# Side-chain swaps in a minibinder against ribosomal protein uL13

A surface that mixes exposed hydrocarbon with lysines and arginines poses a chemical problem: a binder must cover the nonpolar groups while leaving nearby charges and backbone groups with partners or with water. The site considered here, on large ribosomal subunit protein uL13 from the Patescibacteria group, is such a surface.

Target sequence: MSKTVSNRKMHTIDATHKILGRLASKIALLLTGKGKTNYVPNIDMGDEVIVNNASKMKFSGRKLEQKIYYHHSGYPGGLKERKMKDIFAKDPSELLKKAVYNMLPKNKLRSGRMNRFKINN

Starting binder sequence: GDEMMFLIVDFFADDPKLLKIAKKLHKEFRKLMKKLMKAPKKEWKKLRKEAKKLAKRMRKAAKELAEEPEDRYMFQKMADDVLYDVEDYIKNN

Co-folded model of the target and the binder:
């Protein structure tokens, strides 16, 4: 079969001043291709996404920056939770990458979609 | 963990109306899964119907309340998760 069912586009997004959750949803939409008129769920029709300036993202509110948000140790009631602010300071791309992962559909295409997603700080 | 609740709160933090709706719908999903895990197998057909109804409400919110594509995607994702998690539980139990 053809190696390219569709011509993938490349999207470059400047994360400066963008809010994490909103940005992650936009990226997931692009990686899945759900906005395309010929979308078929069993074929990966998604695009490539490059995000620049991930270190310049913003959070929705200051109270959320102080909450423990994205650290899951795999245990129910995971006690190794970390503040979102601390995770962001150490590795902004980890935070965005995890948010996008959780926004993608739970199917076999998810890992391939993540491989088309690159983040620059 | 409830990774999706954290994402919903962050995503809709700047829209209190949608945040309230999305949190309510997600809490209903959690209650449905708890009922499913406690229910005998003869009740699973009824609970599967409840899941479809809940997912339909989430898709309706996407269509009627979400103005931005990202908001629409979020509610659609929530609906897909309801159906996936219920069917996955039934398949594996």
């Amino acid at each position: 079969m053809s190696k390219t069912v569709s011509n993938r586009k490349m999207h470059t997004i400047d994360a400066t001043h963008k809010i994490l959750g909103r940005l992650a949803s936009k990226i997931a939409l692009l990686l899945t291709g759900k906005g395309k008129t010929n979308y078929v769920p069993n074929i990966d029709m998604g695009d490539e996404v490059i995000v620049n300036n991930a270190s310049k993202m913003k959070f929705s509110g200051r109270k959320l920056e102080q909450k423990i948000y994205y650290h899951h140790s795999g245990y129910p009631g995971g006690l190794k939770e970390r503040k979102m602010k601390d995770i962001f300071a150490k590795d902004p791309s980890e935070l965005l990458k995890k948010a996008v992962y959780n926004m993608l559909p739970k199917n076999k295409l998810r890992s391939g979609r993540m491989n088309r997603f690159k983040i620059n700080n | 963990g409830d990774e999706m609740m954290f994402l919903i709160v962050d995503f809709f933090a700047d829209d209190p109306k949608l945040l309230k709706i999305a949190k309510k719908l997600h809490k209903e999903f959690r209650k449905l899964m708890k009922k499913l895990m406690k229910a005998p197998k003869k009740e699973w057909k009824k609970l599967r119907k409840e899941a479809k109804k809940l997912a339909k409400r989430m898709r309706k919110a996407a269509k009627e309340l979400a103005e931005e594509p990202e908001d629409r995607y979020m509610f659609q994702k929530m609906a897909d998760d309801v159906l996936y998690d219920v069917e996955d539980y039934i398949k594996n139990n």

All structures and binding effects below, however plausible, were computed rather than measured.

The 93-residue binder initially engaged the target through helices 1 and 4. Helix 1 lay against target Gly21, Arg22, Ser60 and Met103, while helix 4 reached from target Ser25 and Leu29 to Lys34 and Lys106. A script chose the swaps, applying each set to the best binder so far, termed the incumbent.

## 1. E3L/F6Q/L7N

In helix 1, Glu3 rested against target Asn102, Leu7 covered target Ala99 and Met103, and Phe6 had no persistent partner. The triple mutant looked like a step backward in predicted binding and was dropped. It could not be placed reliably on the target. Polar asparagine may have suited the nonpolar patch under Leu7 poorly, although that swap was not isolated.

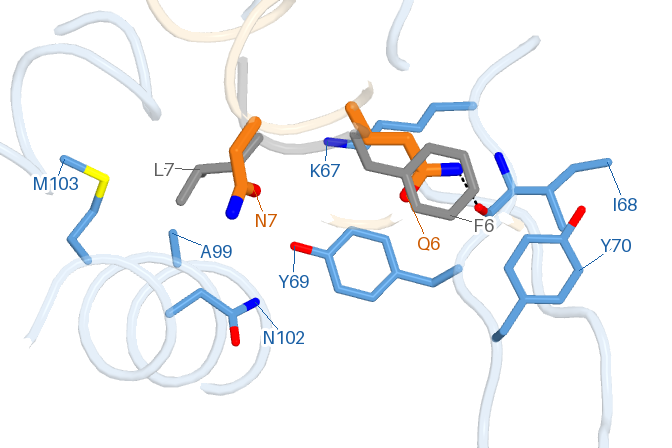
F6Q and L7N near target Tyr69, Ala99 and Met103, with old side chains gray, new ones orange and target residues blue. In every panel, a dashed line is a polar contact in that particular model; the description keeps to bonds found in a majority of the models.

## 2. F11W/K77Y/Y84S

Binder Phe11 lay against target Gly21, Arg22 and Ser25. Binder Lys77 contacted target Met103 and Leu104 and hydrogen-bonded to the Asn102 backbone, while binder Tyr84 leaned on target Lys106. Set against the incumbent, the variant was predicted to be a far weaker binder. No dependable pose emerged, so contacts could not apportion the loss.

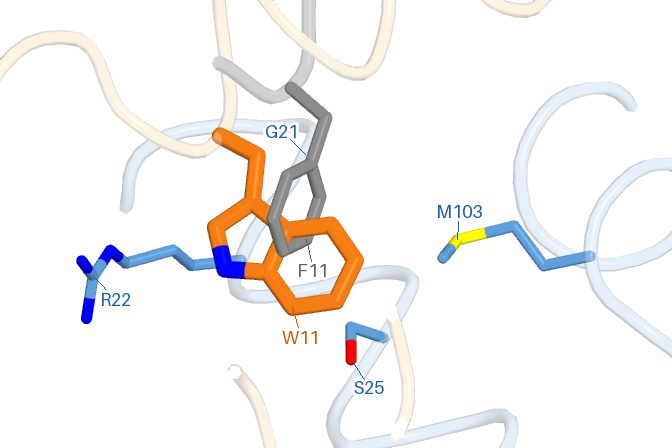
F11W beside target Gly21, Arg22, Ser25 and Met103.

## 3. E3D/D14S/Q76E

Binder Glu3 touched target Asn102, Asp14 in a binder loop paired with target Arg22, and Gln76 in helix 4 had no steady partner. Against the incumbent, the variant won on predicted affinity, and all three swaps were carried forward. Asp3 formed a salt bridge with target Lys80 and Glu76 with target Lys34, whereas Ser14 only grazed target Arg22. The new ion pairs may have outweighed the lost one, but no single swap could be credited.

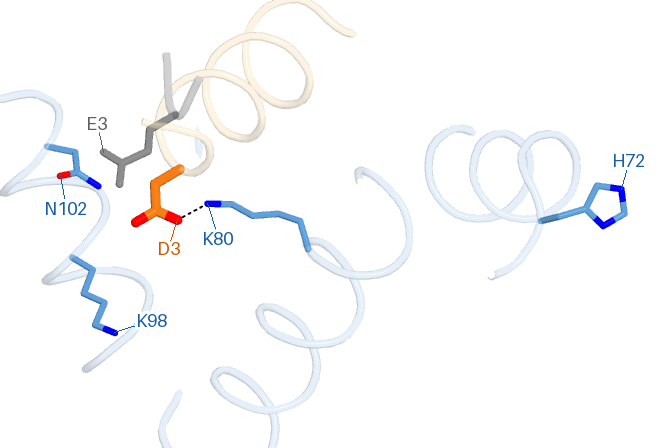
E3D with target His72, Lys80, Lys98 and Asn102.

## 4. E70V/Y73L

In helix 4, Glu70 brushed target Ser25 and Lys26. Binder Tyr73 nestled among target Ala28, Leu29, Lys34 and Met103 and hydrogen-bonded to the Met103 backbone. When it came to E70V/Y73L, modelled binding got much worse. Val70 remained peripheral, Leu73 retained only target Leu29, and binder Asp10 lost its hydrogen bonds to target Ser60. Leucine lacks the reach and hydroxyl of tyrosine, which probably contributed.

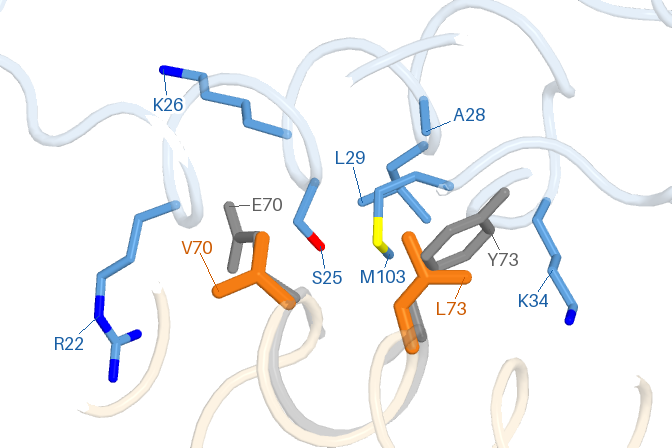
Y73L and E70V facing target Ser25, Lys26, Leu29, Lys34 and Met103.

## 5. L7P/K23I

Binder Leu7 sat on target Leu20, Ala99 and Met103, while Lys23 in helix 2 made no lasting contact. Introducing L7P/K23I lowered the computed affinity. Pro7 merely skimmed target Gly21 and Met103, as Ile23 did target Ile68. New contacts with target Glu65 and His72 appeared elsewhere, but binder Asp10 again let go of target Ser60. Proline offers less nonpolar bulk and no backbone NH, so it may have weakened both the packing and helix 1.

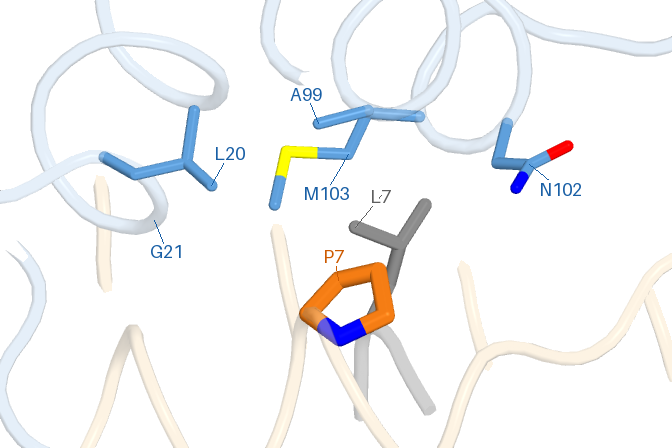
L7P near target Leu20, Gly21, Ala99 and Met103.

## 6. E70D/K77R

Binder Glu70 lightly touched target Ser25 and Lys26, and binder Lys77 lay across target Met103 and Leu104 while bonding to the Asn102 backbone. Once these swaps were in place, the binder was predicted to hold the target more loosely. Asp70 stayed marginal. Arg77 hydrogen-bonded to the target backbone from Asn102 through Leu104 but came close to target Lys106 and Arg110. Repulsion between like charges plausibly cost more than the added bonds returned.

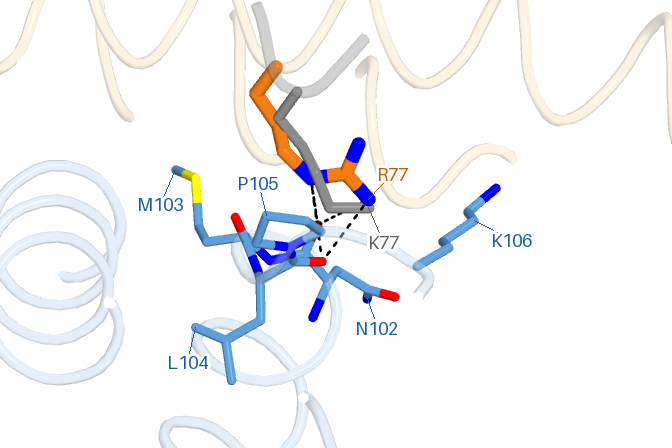
K77R along the target segment from Asn102 to Lys106.

## 7. D10N/Y73A

Binder Asp10 hydrogen-bonded to target Ser60 and the backbone of Leu20 and Gly21, while binder Tyr73 spanned the patch around target Leu29 and Met103. The mutant looked like a large step backward in predicted binding. The pose shifted, leaving Asn10 against target Phe59 and Ala73 scarcely reaching target Ser25. A neutral amide accepts hydrogen bonds less strongly than a carboxylate, and a methyl group cannot fill the space of a ring, so either swap could have been responsible.

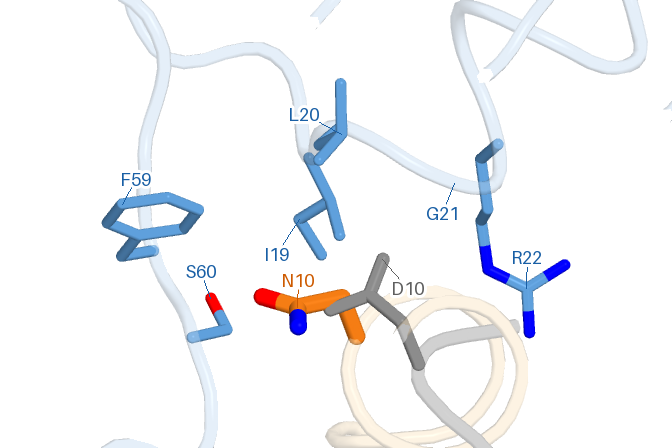
D10N among target Leu20, Gly21, Phe59 and Ser60.

## 8. F11I/F12G

Binder Phe11 covered target Gly21, Arg22 and Ser25, its backbone bonding to Arg22, whereas binder Phe12 had no stable contact. The variant, set against the incumbent, was computed to be a much weaker binder. Its placement on the target was uncertain. Glycine and β-branched isoleucine may have unsettled this part of helix 1, in addition to removing both aromatic rings.

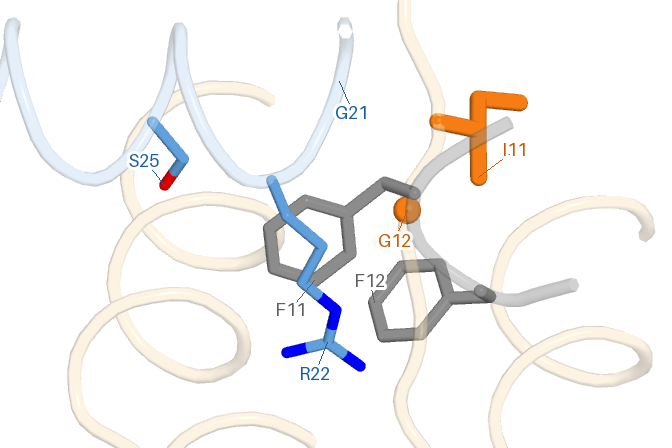
F11I/F12G laid onto the earlier design's pose, beside target Gly21, Arg22 and Ser25.

## 9. F11W

Binder Phe11, still against target Gly21, Arg22 and Ser25, was now swapped alone. Against the incumbent, F11W won on predicted affinity and was retained. In a shifted pose, Trp11 lay against target Phe59, Lys63, Leu64 and Lys67 and made a backbone-to-backbone hydrogen bond with Gly21. Binder Asp3 and Met4 gained contacts around target Tyr69 and Tyr70, while binder Leu7 left target Ala99 and Met103. The larger indole apparently found a different surface to cover. The loss in design 2 thus probably involved K77Y, Y84S or the different background.

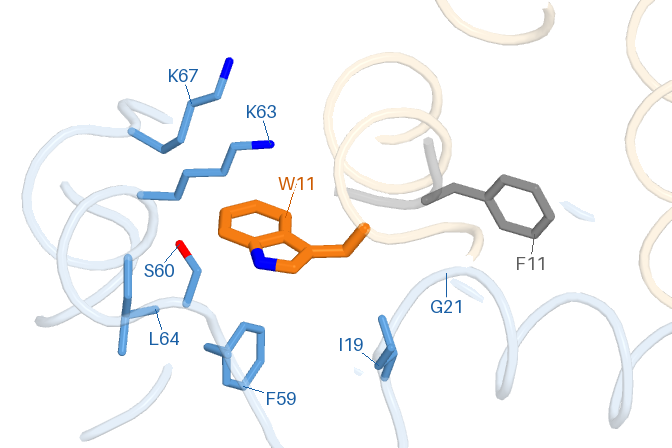
F11W with target Gly21, Phe59, Lys63, Leu64 and Lys67.

## 10. Y73A/Y84E

In helix 4, Tyr73 still contacted target Ala28, Leu29, Lys34 and Met103, and Tyr84 rested on target Lys106. With Y73A/Y84E, predicted binding got far worse. No trustworthy pose was obtained. Although glutamate could in principle pair with target Lys106, removing both rings likely stripped helix 4 of too much packing.

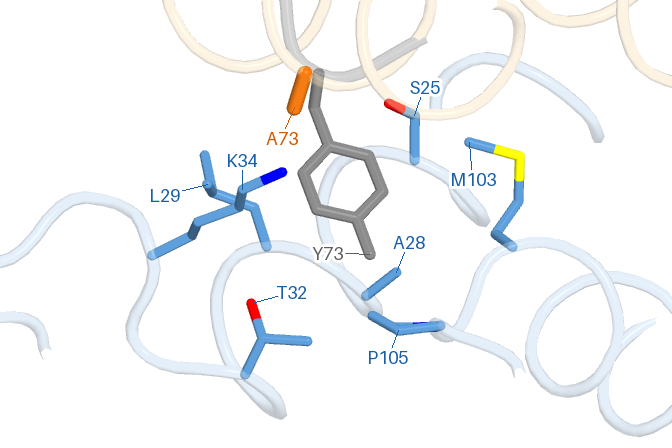
Y73A laid onto the earlier design's pose, near target Ala28, Leu29, Lys34 and Met103.

## 11. W11H/F12Y

Binder Trp11 occupied the surface around target Phe59 and Leu64, and binder Phe12 now lay on target Arg22, their backbones hydrogen-bonded. Introducing W11H/F12Y raised the modelled affinity, and this design became the incumbent. The pose moved again: His11 hydrogen-bonded to target Arg22 and Ser25, while Tyr12 had no steady partner. Binder Asp3 paired with target Lys67, and binder Phe6 met target Lys67 and Met84, as the contacts gained around target Tyr69 and Tyr70 lapsed. A compact, polar ring plausibly suited the arginine and serine, although the effect of His11 was not separated from that of Tyr12.

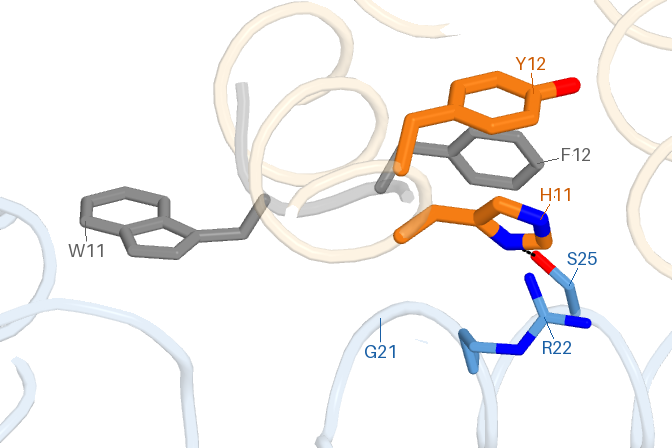
W11H/F12Y near target Gly21, Arg22 and Ser25, with the earlier binder laid onto the variant's pose.

## 12. D10E/D80R

Binder Asp10 hydrogen-bonded to target Gly21 and Ser60 and touched Leu64, while binder Asp80 formed a salt bridge with target Lys34. Once both swaps were made, the binder was expected to bind far more loosely. Glu10 kept target Ser60 but lost Gly21 and Leu64, and Arg80 placed a positive charge beside target Lys34. An overlong acid, charge repulsion or both may explain the decline, which came despite a new bridge from binder Asp81 to target Lys106.

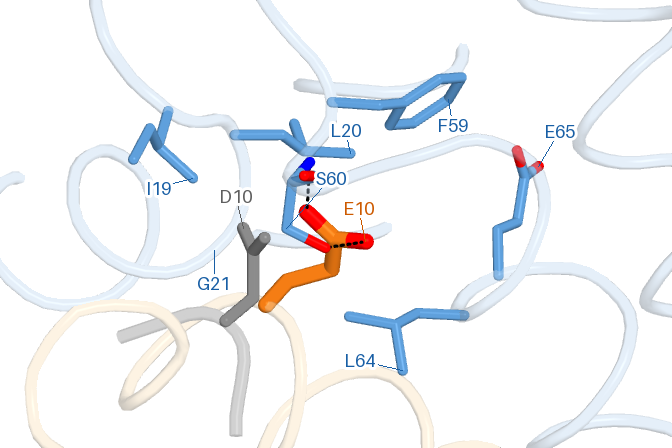
D10E among target Leu20, Gly21, Ser60 and Leu64.

## 13. Y73A

Binder Tyr73 contacted target Ala28, Leu29, Thr32, Lys34 and Met103, keeping its hydrogen bond to the Met103 backbone. The single mutant looked like a step backward in computed binding. Ala73 reached only target Leu29. This design isolated the contribution of the tyrosine side chain, presumably a combination of ring packing and hydrogen bonding.

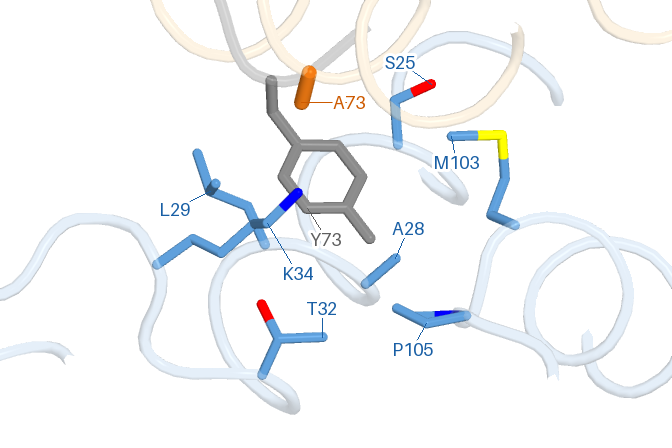
Y73A facing target Ala28, Leu29, Thr32, Lys34 and Met103.

## 14. D3T

Near the start of helix 1, Asp3 formed a salt bridge with target Lys67. Set against the incumbent, D3T was predicted to be a roughly equivalent binder, and Asp3 was kept. Thr3 settled against target Asn102 instead. The ion pair apparently added little, as is common where water competes for the charges.

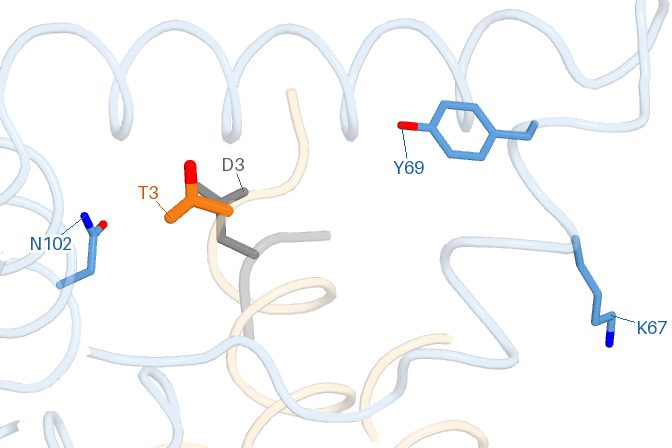
D3T with target Lys67, Tyr69 and Asn102.

## 15. D3E

Binder Asp3, the partner of target Lys67, was lengthened to the original glutamate. Against the incumbent, D3E approximately tied on predicted affinity and was not carried forward. Glu3 lay on target Tyr69 without the salt bridge, and binder Phe6 gained target Phe59. This tolerance suggested that design 3 owed more to its other swaps, although the pose had since changed.

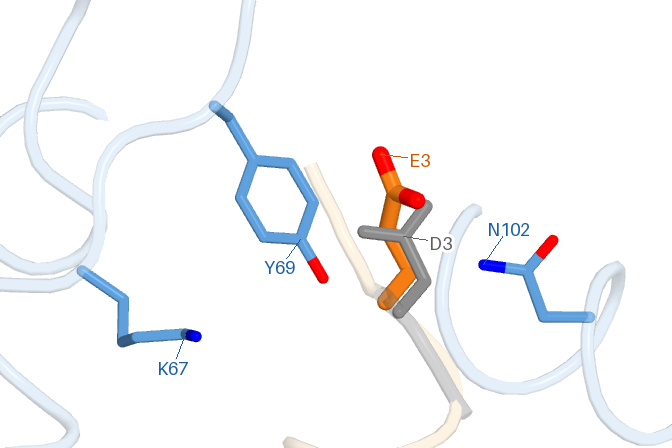
D3E beside target Lys67, Tyr69 and Asn102.

## 16. D80T

In helix 4, Asp80 was paired with target Lys34. As for D80T, modelled binding stayed about where it was, and the incumbent stood. Thr80 made only glancing contact with that lysine, so the bridge appeared dispensable. By inference, design 12 suffered from the added positive charge or from D10E more than from losing this pair.

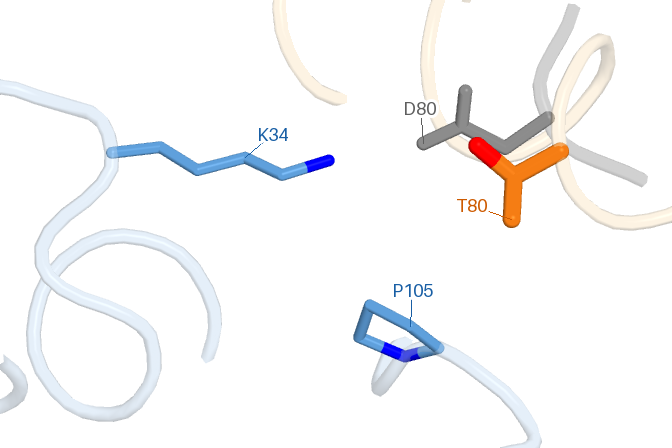
D80T near target Lys34 and Pro105.

## The final design and what the target favored

The best binder was design 11, which carried E3D/F11H/F12Y/D14S/Q76E relative to the start. It was predicted to bind far better than the starting design, with a confidently modelled interface.

Final binder sequence: GDDMMFLIVDHYASDPKLLKIAKKLHKEFRKLMKKLMKAPKKEWKKLRKEAKKLAKRMRKAAKELAEEPEDRYMFEKMADDVLYDVEDYIKNN

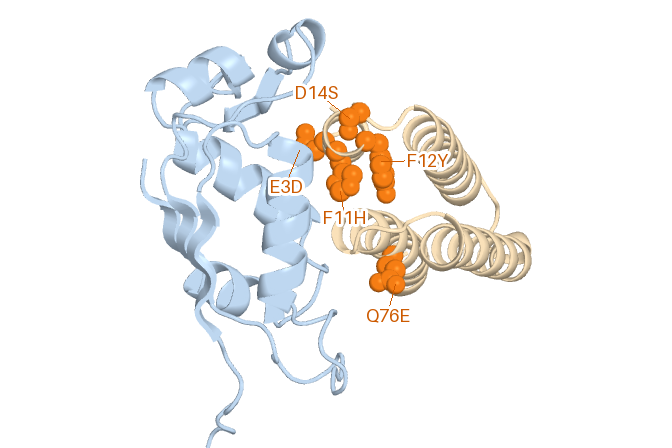
The final complex, with the target pale blue, the binder pale orange and side chains that differ from the start as orange spheres.

On helix 4, the predictions most clearly favored tyrosine at position 73, covering the patch around target Leu29 and bonding to the Met103 backbone. Combined swaps also pointed toward keeping binder Lys77 against the backbone near target Asn102, and binder Tyr84 on target Lys106.

On helix 1, they favored a short acid at position 10 between target Gly21 and Ser60, and a nonpolar leucine at position 7 by target Ala99 and Met103, though neither position was changed alone. Position 11 did best with a ring: tryptophan improved on phenylalanine, and histidine, together with Tyr12, improved further while bonding to target Arg22 and Ser25.

Acids complemented this basic surface, but the individual salt bridges from binder positions 3 and 80 appeared replaceable. The predictions disfavored designs that shrank Tyr73, put proline or glycine into helix 1, or brought arginine close to target Lys34, Lys106 or Arg110.